# Designing a minibinder against Cas1

The target was the type II CRISPR-associated endonuclease Cas1 from an uncultured Chryseobacterium species.

Target sequence: MITRSIYIGNPAYLKLKDEQMKILCPETKSEKGSVPVEDLGLLMLDHFQITVSHQLIQKMMGSNVVVISCDAHHLPHGIMLPMYGHTEHSDRVKDQLEASEPLKKQLWKQTIECKIENQKEVLLRLGNYYEPMLDYQKNVKSGDITNMEGIAAQHYWKYLISLDFLRQRF

Starting binder sequence: SDEADERFKRNMQRAAELVGLLGLPAAELTPEERREALRQLREAVQQAFPGDPARAEAAFGWMLVIIGIILASQ

Co-folded model of the target and the binder:
Amino acid sequence: MITRSIYIGNPAYLKLKDEQMKILCPETKSEKGSVPVEDLGLLMLDHFQITVSHQLIQKMMGSNVVVISCDAHHLPHGIMLPMYGHTEHSDRVKDQLEASEPLKKQLWKQTIECKIENQKEVLLRLGNYYEPMLDYQKNVKSGDITNMEGIAAQHYWKYLISLDFLRQRF
Amino acid sequence: SDEADERFKRNMQRAAELVGLLGLPAAELTPEERREALRQLREAVQQAFPGDPARAEAAFGWMLVIIGIILASQ
Repeated sequence: MITRSIYIGNPAYLKLKDEQMKILCPETKSEKGSVPVEDLGLLMLDHFQITVSHQLIQKMMGSNVVVISCDAHHLPHGIMLPMYGHTEHSDRVKDQLEASEPLKKQLWKQTIECKIENQKEVLLRLGNYYEPMLDYQKNVKSGDITNMEGIAAQHYWKYLISLDFLRQRF
Repeated sequence: SDEADERFKRNMQRAAELVGLLGLPAAELTPEERREALRQLREAVQQAFPGDPARAEAAFGWMLVIIGIILASQ
């Protein structure tokens, strides 16, 4: 089954009609778009003038849709997850209980490595002190047991605001 | 500008698609496919915030956390 991931970054009224998410212009009430909720997998909301009817939320949760809310800085800030589709969630819970701990730890390791790489690239592009990030990234272990994510974050925030202007002035 | 705003929203739409690909259960990604999708997600987020690397990193970091939460919940 093909699922849709939809980003909404403009003012909108989001309502349910005929099993579809209707995207309406708040000023004219005209329909800007329509998506069958059963085709929807993920909805990202990134504007303070978006309204969502509770009827639509109920339908989305019943259809296993993930909803992400962004803050005023366009950063993902909250998430709404379905509690269950009973049969599908039961099978997934069983699969997760049977999934190996090494697999879960490896997936987390890959995530942390990518995060540290991105932080390093930010420092590099700003011309800031980035070199220790290479060691942190290399030393990420399964499950991040050495806490390289925390150590890298401390270095990143310390050097994110460039001290190069101080060096250049001296 | 309208061009800069449209570019931002296009990249955020692409990021949303990649978060869905990485987190939703319909996809079975090989480790290599997952790595490529993560690379594309980083690129889309960086392009959404050109000239603001701190915000791009924050957005990307939270999207990674969200992917992990979705995977753990399913």

Every structure and binding outcome here was predicted by computation, not measured.

## Helices 2 and 3

The first trial put arginine in place of both Gln46 and Gly68 of the binder. Gln46, on helix 2, had hydrogen-bonded to target Asn118, while Gly68, on helix 3, had no stable partner. The pair pushed predicted binding upward, and this variant became the working design. Arg68 lay against target Trp108 and formed a salt bridge with Glu149. That seemed the likelier source of the gain, since Arg46 sat near the like charge of target Arg125.

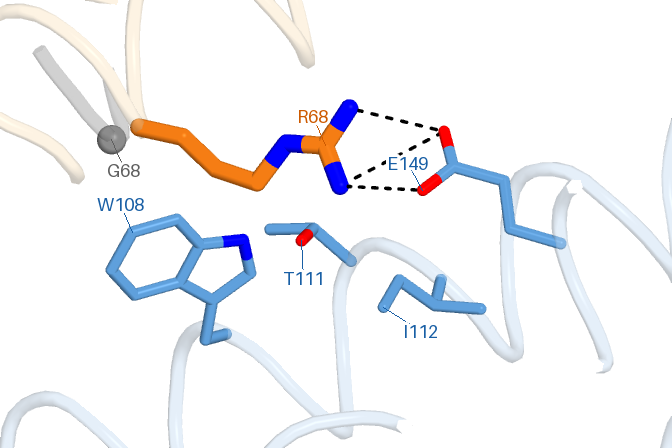
Arginine (orange) in place of binder Gly68 (gray), with target Trp108, Thr111, Ile112 and Glu149 in blue. Here and below, any dashes link polar atoms that lie close in one sampled model; the text goes by what most predictions agree on, which may be fewer bonds.

Next came arginine in place of Leu22, which grazed target Leu107 from helix 1, and alanine in place of Leu38, which rested on target Gln110 and Cys114 from helix 2. The variant was predicted to bind far less strongly than the working design. No reliable pose emerged, so lost hydrophobic packing was only a plausible explanation.

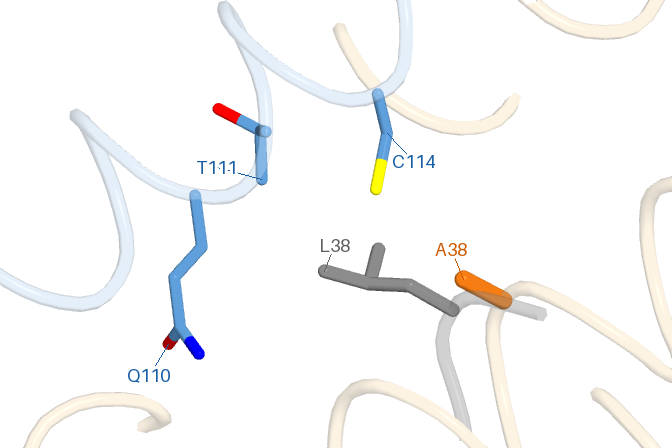
Alanine in place of Leu38, overlaid on the earlier pose beside target Gln110, Thr111 and Cys114.

## Around the target's His73–Pro76 loop and Tyr7 strand

On helix 3, leucine went in place of Ala59, which brushed target Leu75 and Pro76, and asparagine in place of Ala72, which had no steady contact. In silico, affinity barely moved, and neither replacement was kept. Leu59 packed against both loop residues and Asn72 just reached target Lys104, but binder Arg55 lost its hydrogen bonds to target His73, perhaps cancelling any gain.

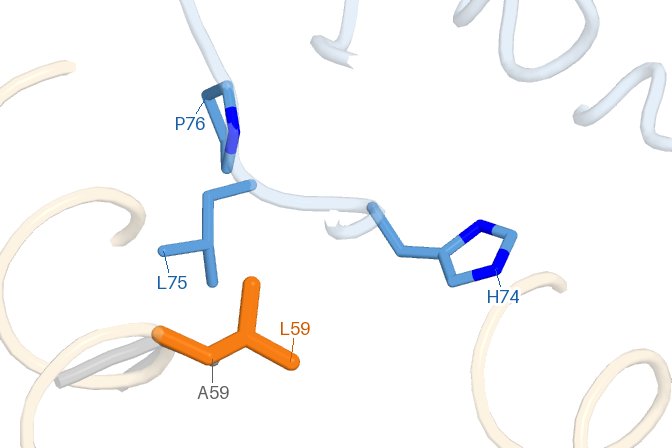
Leucine in place of Ala59, beside target His74, Leu75 and Pro76.

The fourth trial put aspartate in place of Phe49, a loop residue lying on target His74, and lysine in place of Arg55, which packed against target His73 and hydrogen-bonded to its backbone and side chain. For predicted binding, this was severely detrimental. Asp49 made no lasting contact and Lys55 kept only the backbone bond, suggesting a loosened hold on both histidines.

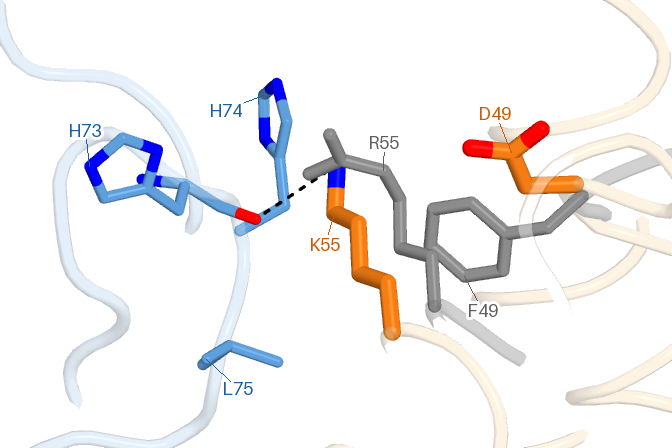
Lysine in place of Arg55 and aspartate in place of Phe49, near target His73, His74 and Leu75.

Serine was then tried in place of Met12, which lay on target Tyr7, with leucine in place of Ile70, which met target Val66. The result was a steep decline in modelled binding. Without a trustworthy pose the cause stayed uncertain, though a small, polar serine would cover an aromatic ring poorly.

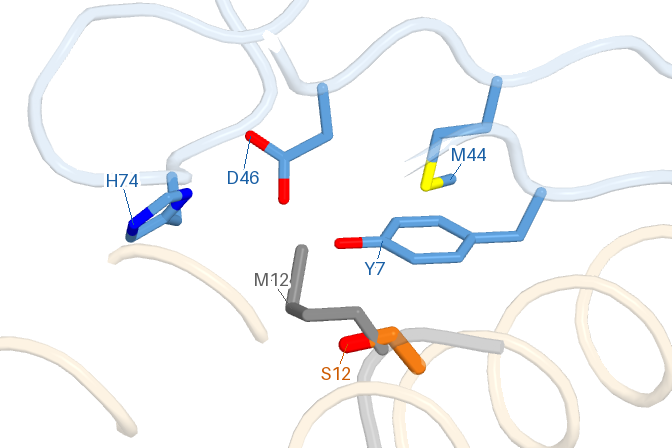
Serine in place of Met12, with target Tyr7, Met44, Asp46 and His74.

The sixth trial put histidine in place of Phe49, the partner of target His74, and leucine in place of Phe60, which spanned target Cys114 and Asn118. Affinity was estimated to be lower than the working design's. His49 had no stable contact, and Leu60 retained only Asn118. Phenylalanine's broad nonpolar ring probably suited one or both sites better.

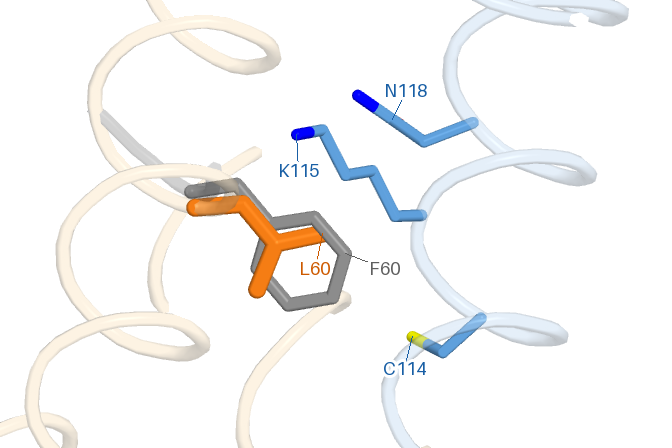
Leucine in place of Phe60, beside target Cys114, Lys115 and Asn118.

On helix 1, arginine went in place of Phe8, which leaned on target His74, and glycine in place of Pro25, which had no regular partner. Together they raised predicted binding, and both entered the working design. Arg8 preserved the packing, hydrogen-bonded to target Tyr7 and His74, and formed a salt bridge with Asp46. Gly25 gained no contacts, so arginine's match to this polar patch was the likelier cause.

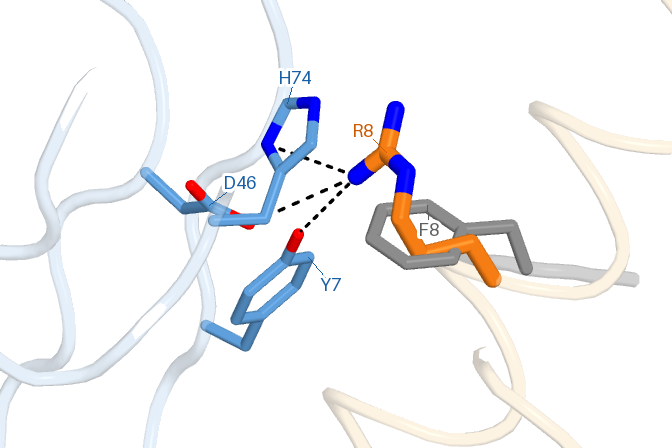
Arginine in place of Phe8, among target Tyr7, Asp46 and His74.

The eighth trial put isoleucine in place of Glu17, which skimmed target Ser5, and lysine in place of Ala59, which lightly touched target Leu75 and Pro76. This variant was expected to bind much more weakly than the working design, and it could not be placed with confidence. Since leucine had been tolerated at position 59, a charge beside those nonpolar residues may have been the trouble.

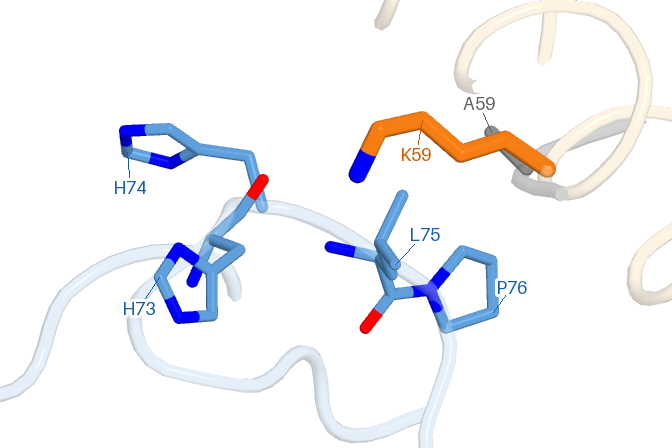
Lysine in place of Ala59, overlaid on the earlier pose beside target His73, His74, Leu75 and Pro76.

## The target's helical face

Alanine went in place of Arg34, which hydrogen-bonded to target Gln106 and Gln110 and lay along Leu107, and glycine in place of Arg68, which engaged target Trp108, Thr111 and Glu149. In silico, these replacements lowered affinity. Both small residues only grazed the target, so the lost packing and polar bonds at either site could have been responsible.

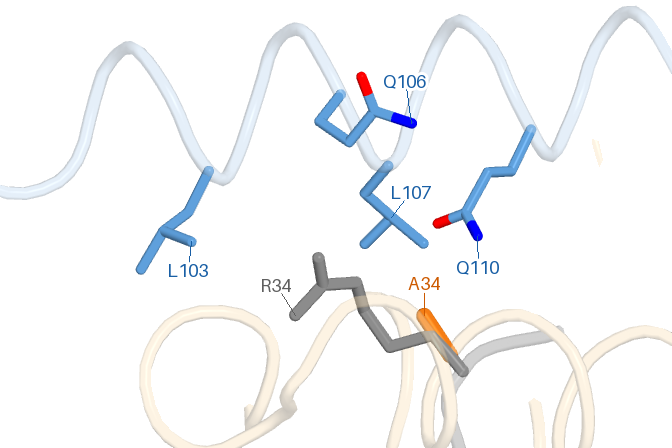
Alanine in place of Arg34, facing target Leu103, Gln106, Leu107 and Gln110.

The tenth trial put tyrosine in place of that same Arg68 and aspartate in place of Ala72, then just within reach of target Lys104. As far as predicted binding went, the pair was neutral, and it was not adopted. Tyr68 kept only the packing against target Trp108, while Asp72 formed a salt bridge with target Lys104, possibly offsetting the one lost with Glu149.

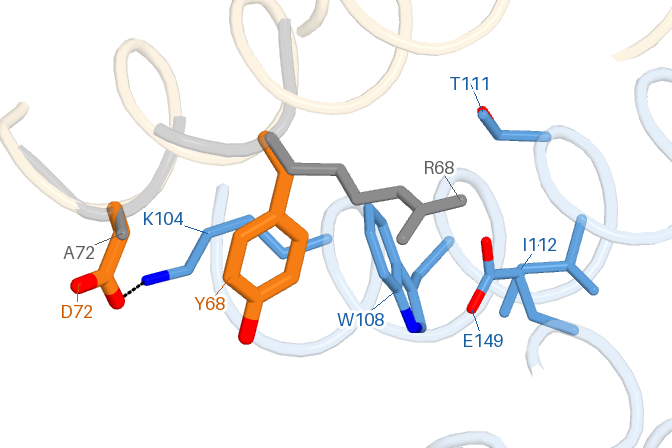
Tyrosine in place of Arg68 and aspartate in place of Ala72, near target Lys104, Trp108 and Glu149.

Next, lysine went in place of Arg42, which packed against and hydrogen-bonded to target Asn118, and arginine in place of the unengaged terminal Gln74. What followed was an improvement in modelled binding, and both were carried forward. Lys42 stayed against target Asn118 and bridged to Glu117 and Glu121, while Arg74 hydrogen-bonded to the backbone of target Asn64. Binder Arg46 also picked up target Asn118 and Glu121. Better charge pairing along helix 2 probably contributed, although neither replacement was tested alone.

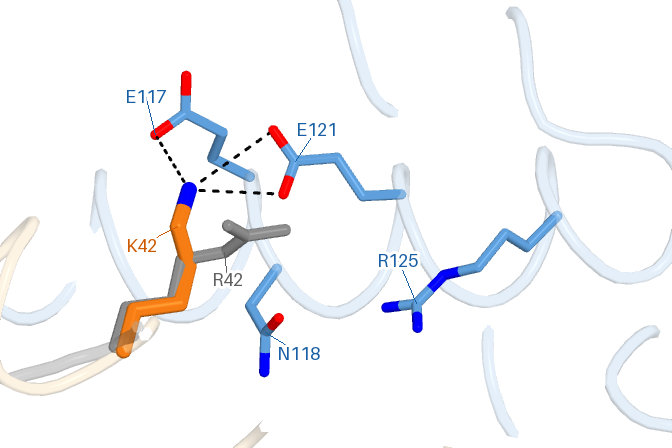
Lysine in place of Arg42, with target Glu117, Asn118, Glu121 and Arg125.

The twelfth trial put asparagine in place of Arg34, which touched target Leu103, Gln106, Leu107 and Gln110, and serine in place of Arg74, the partner of target Asn64. Estimated affinity was close to that of the working design, which stayed unchanged. Asn34 kept only target Leu107, but Ser74 hydrogen-bonded to target Lys104, and binder Pro31 and Leu71 gained packing that may have compensated.

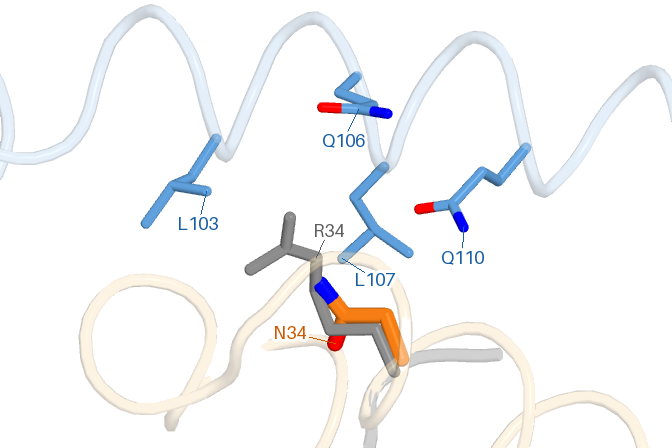
Asparagine in place of Arg34, facing target Leu103, Gln106, Leu107 and Gln110.

## Helices 1 and 3

Valine went in place of Lys9, which lay on target Tyr7 and hydrogen-bonded to Asn10, and tyrosine in place of Arg68, still against target Trp108, Thr111 and Glu149. This pushed predicted binding downward. Val9 packed against target Tyr7 and Gly9, and Tyr68 against target Trp108. The hydrogen bond and salt bridge were gone, which probably mattered with no Asp72 to compensate.

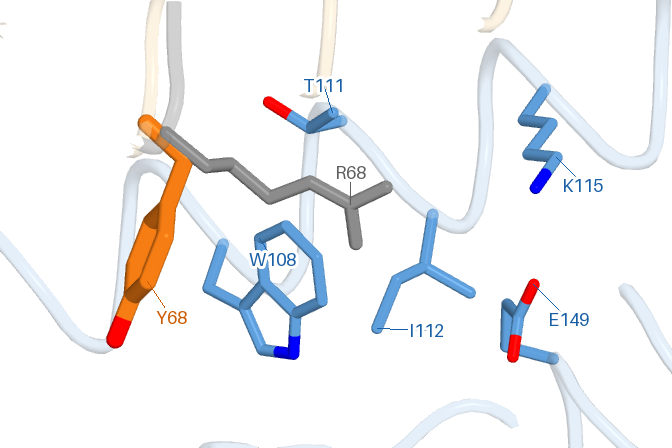
Tyrosine in place of Arg68, beside target Trp108, Thr111, Lys115 and Glu149.

The fourteenth trial put asparagine in place of Glu17, marginally in contact with target Ser5, and glutamine in place of Leu64, which nestled against target Thr111 and Lys115. The variant was computed to bind far less strongly than the working design. Asn17 still skimmed Ser5, but Gln64 lost steady contact and the binder shifted on the target. A polar amide apparently could not stand in for leucine's packing.

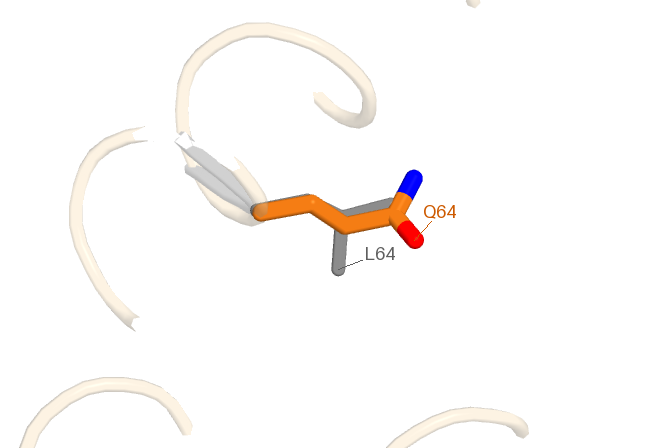
Glutamine in place of Leu64, with the earlier binder overlaid on the new pose and no target residue near enough to draw.

Serine was tried in place of Arg8, which held target Asp46 and His74, with isoleucine in place of Met63, which rested on target Pro76. In silico, affinity fell sharply. Ile63 still met Pro76, whereas Ser8 held nothing steadily, pointing to the loss of arginine's salt bridge, hydrogen bond and packing as the likelier cause.

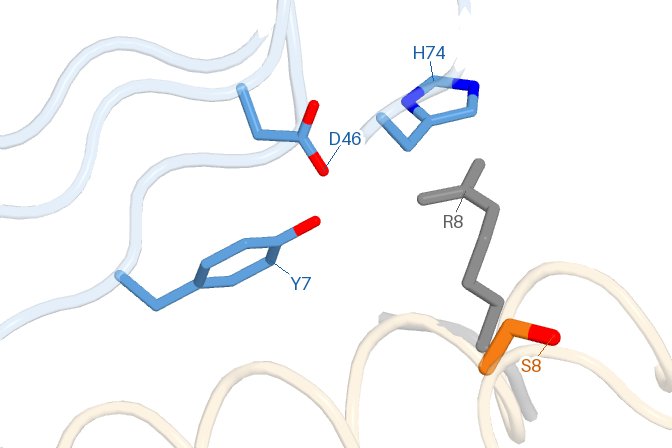
Serine in place of Arg8, near target Tyr7, Asp46 and His74.

The sixteenth trial put alanine in place of Arg55, which bonded to the target's His73 backbone and lay on Leu75, and tyrosine in place of Leu64, seated on target Thr111 and Lys115. For modelled binding, the pair was strongly detrimental. Ala55 scarcely reached Leu75. Tyr64 added contacts with target Ile112 and Glu149, including a hydrogen bond, but binder Lys42 lost target Glu117, and binder Arg46 and Phe60 lost target Asn118. The bulky ring may have disturbed that face, the loop may have needed Arg55, or both.

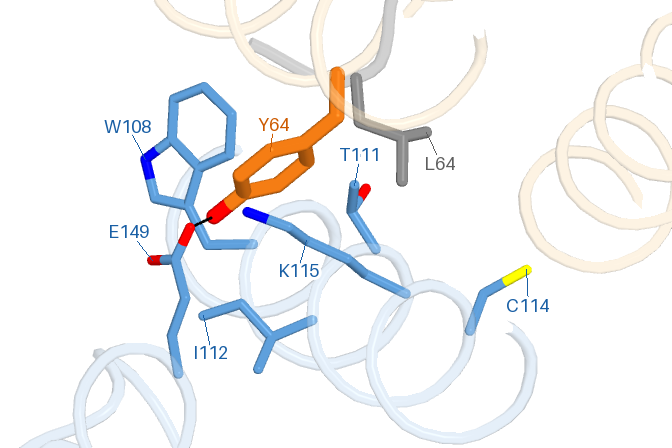
Tyrosine in place of Leu64, among target Thr111, Ile112, Lys115 and Glu149.

## The whole interface

The best design came from the eleventh trial and was predicted to bind far better than the start, with a confidently modelled interface. It carried Arg8, Gly25, Lys42, Arg46, Arg68 and Arg74.

Final binder sequence: SDEADERRKRNMQRAAELVGLLGLGAAELTPEERREALRQLKEAVRQAFPGDPARAEAAFGWMLVIIRIILASR

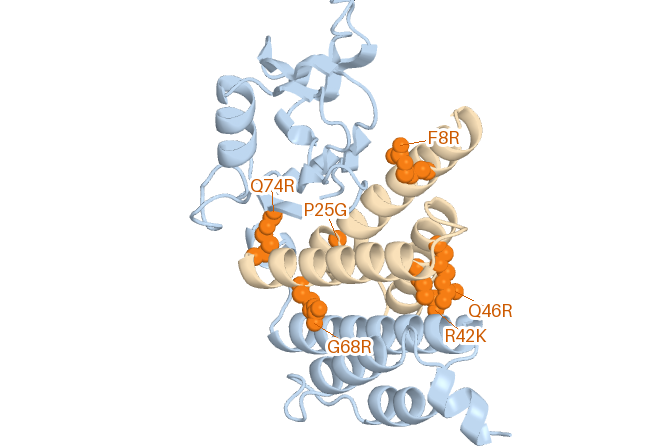
The final complex, with the target pale blue, the binder pale orange and side chains that differ from the start as orange spheres.

Because replacements came in pairs, preferences at single positions remained inferences. The predictions favored long, positively charged binder side chains opposite the target's acids: Arg8 at Asp46, Lys42 at Glu117 and Glu121, Arg46 at Glu121, and Arg68 at Glu149. They also favored keeping Arg55 on the target's His73 loop and preserving the binder's nonpolar contacts, with Leu38, Phe60 and Leu64 on the helical face, Met12 on target Tyr7 and Phe49 on target His74.

Binder positions 34, 68, 72 and 74 accepted some alternatives when new contacts made up for lost ones. The predictions argued against shrinking the nonpolar anchors or making them polar, shortening Arg8 or Arg55, and, more tentatively, placing a charge at position 59 or a bulky ring at position 64.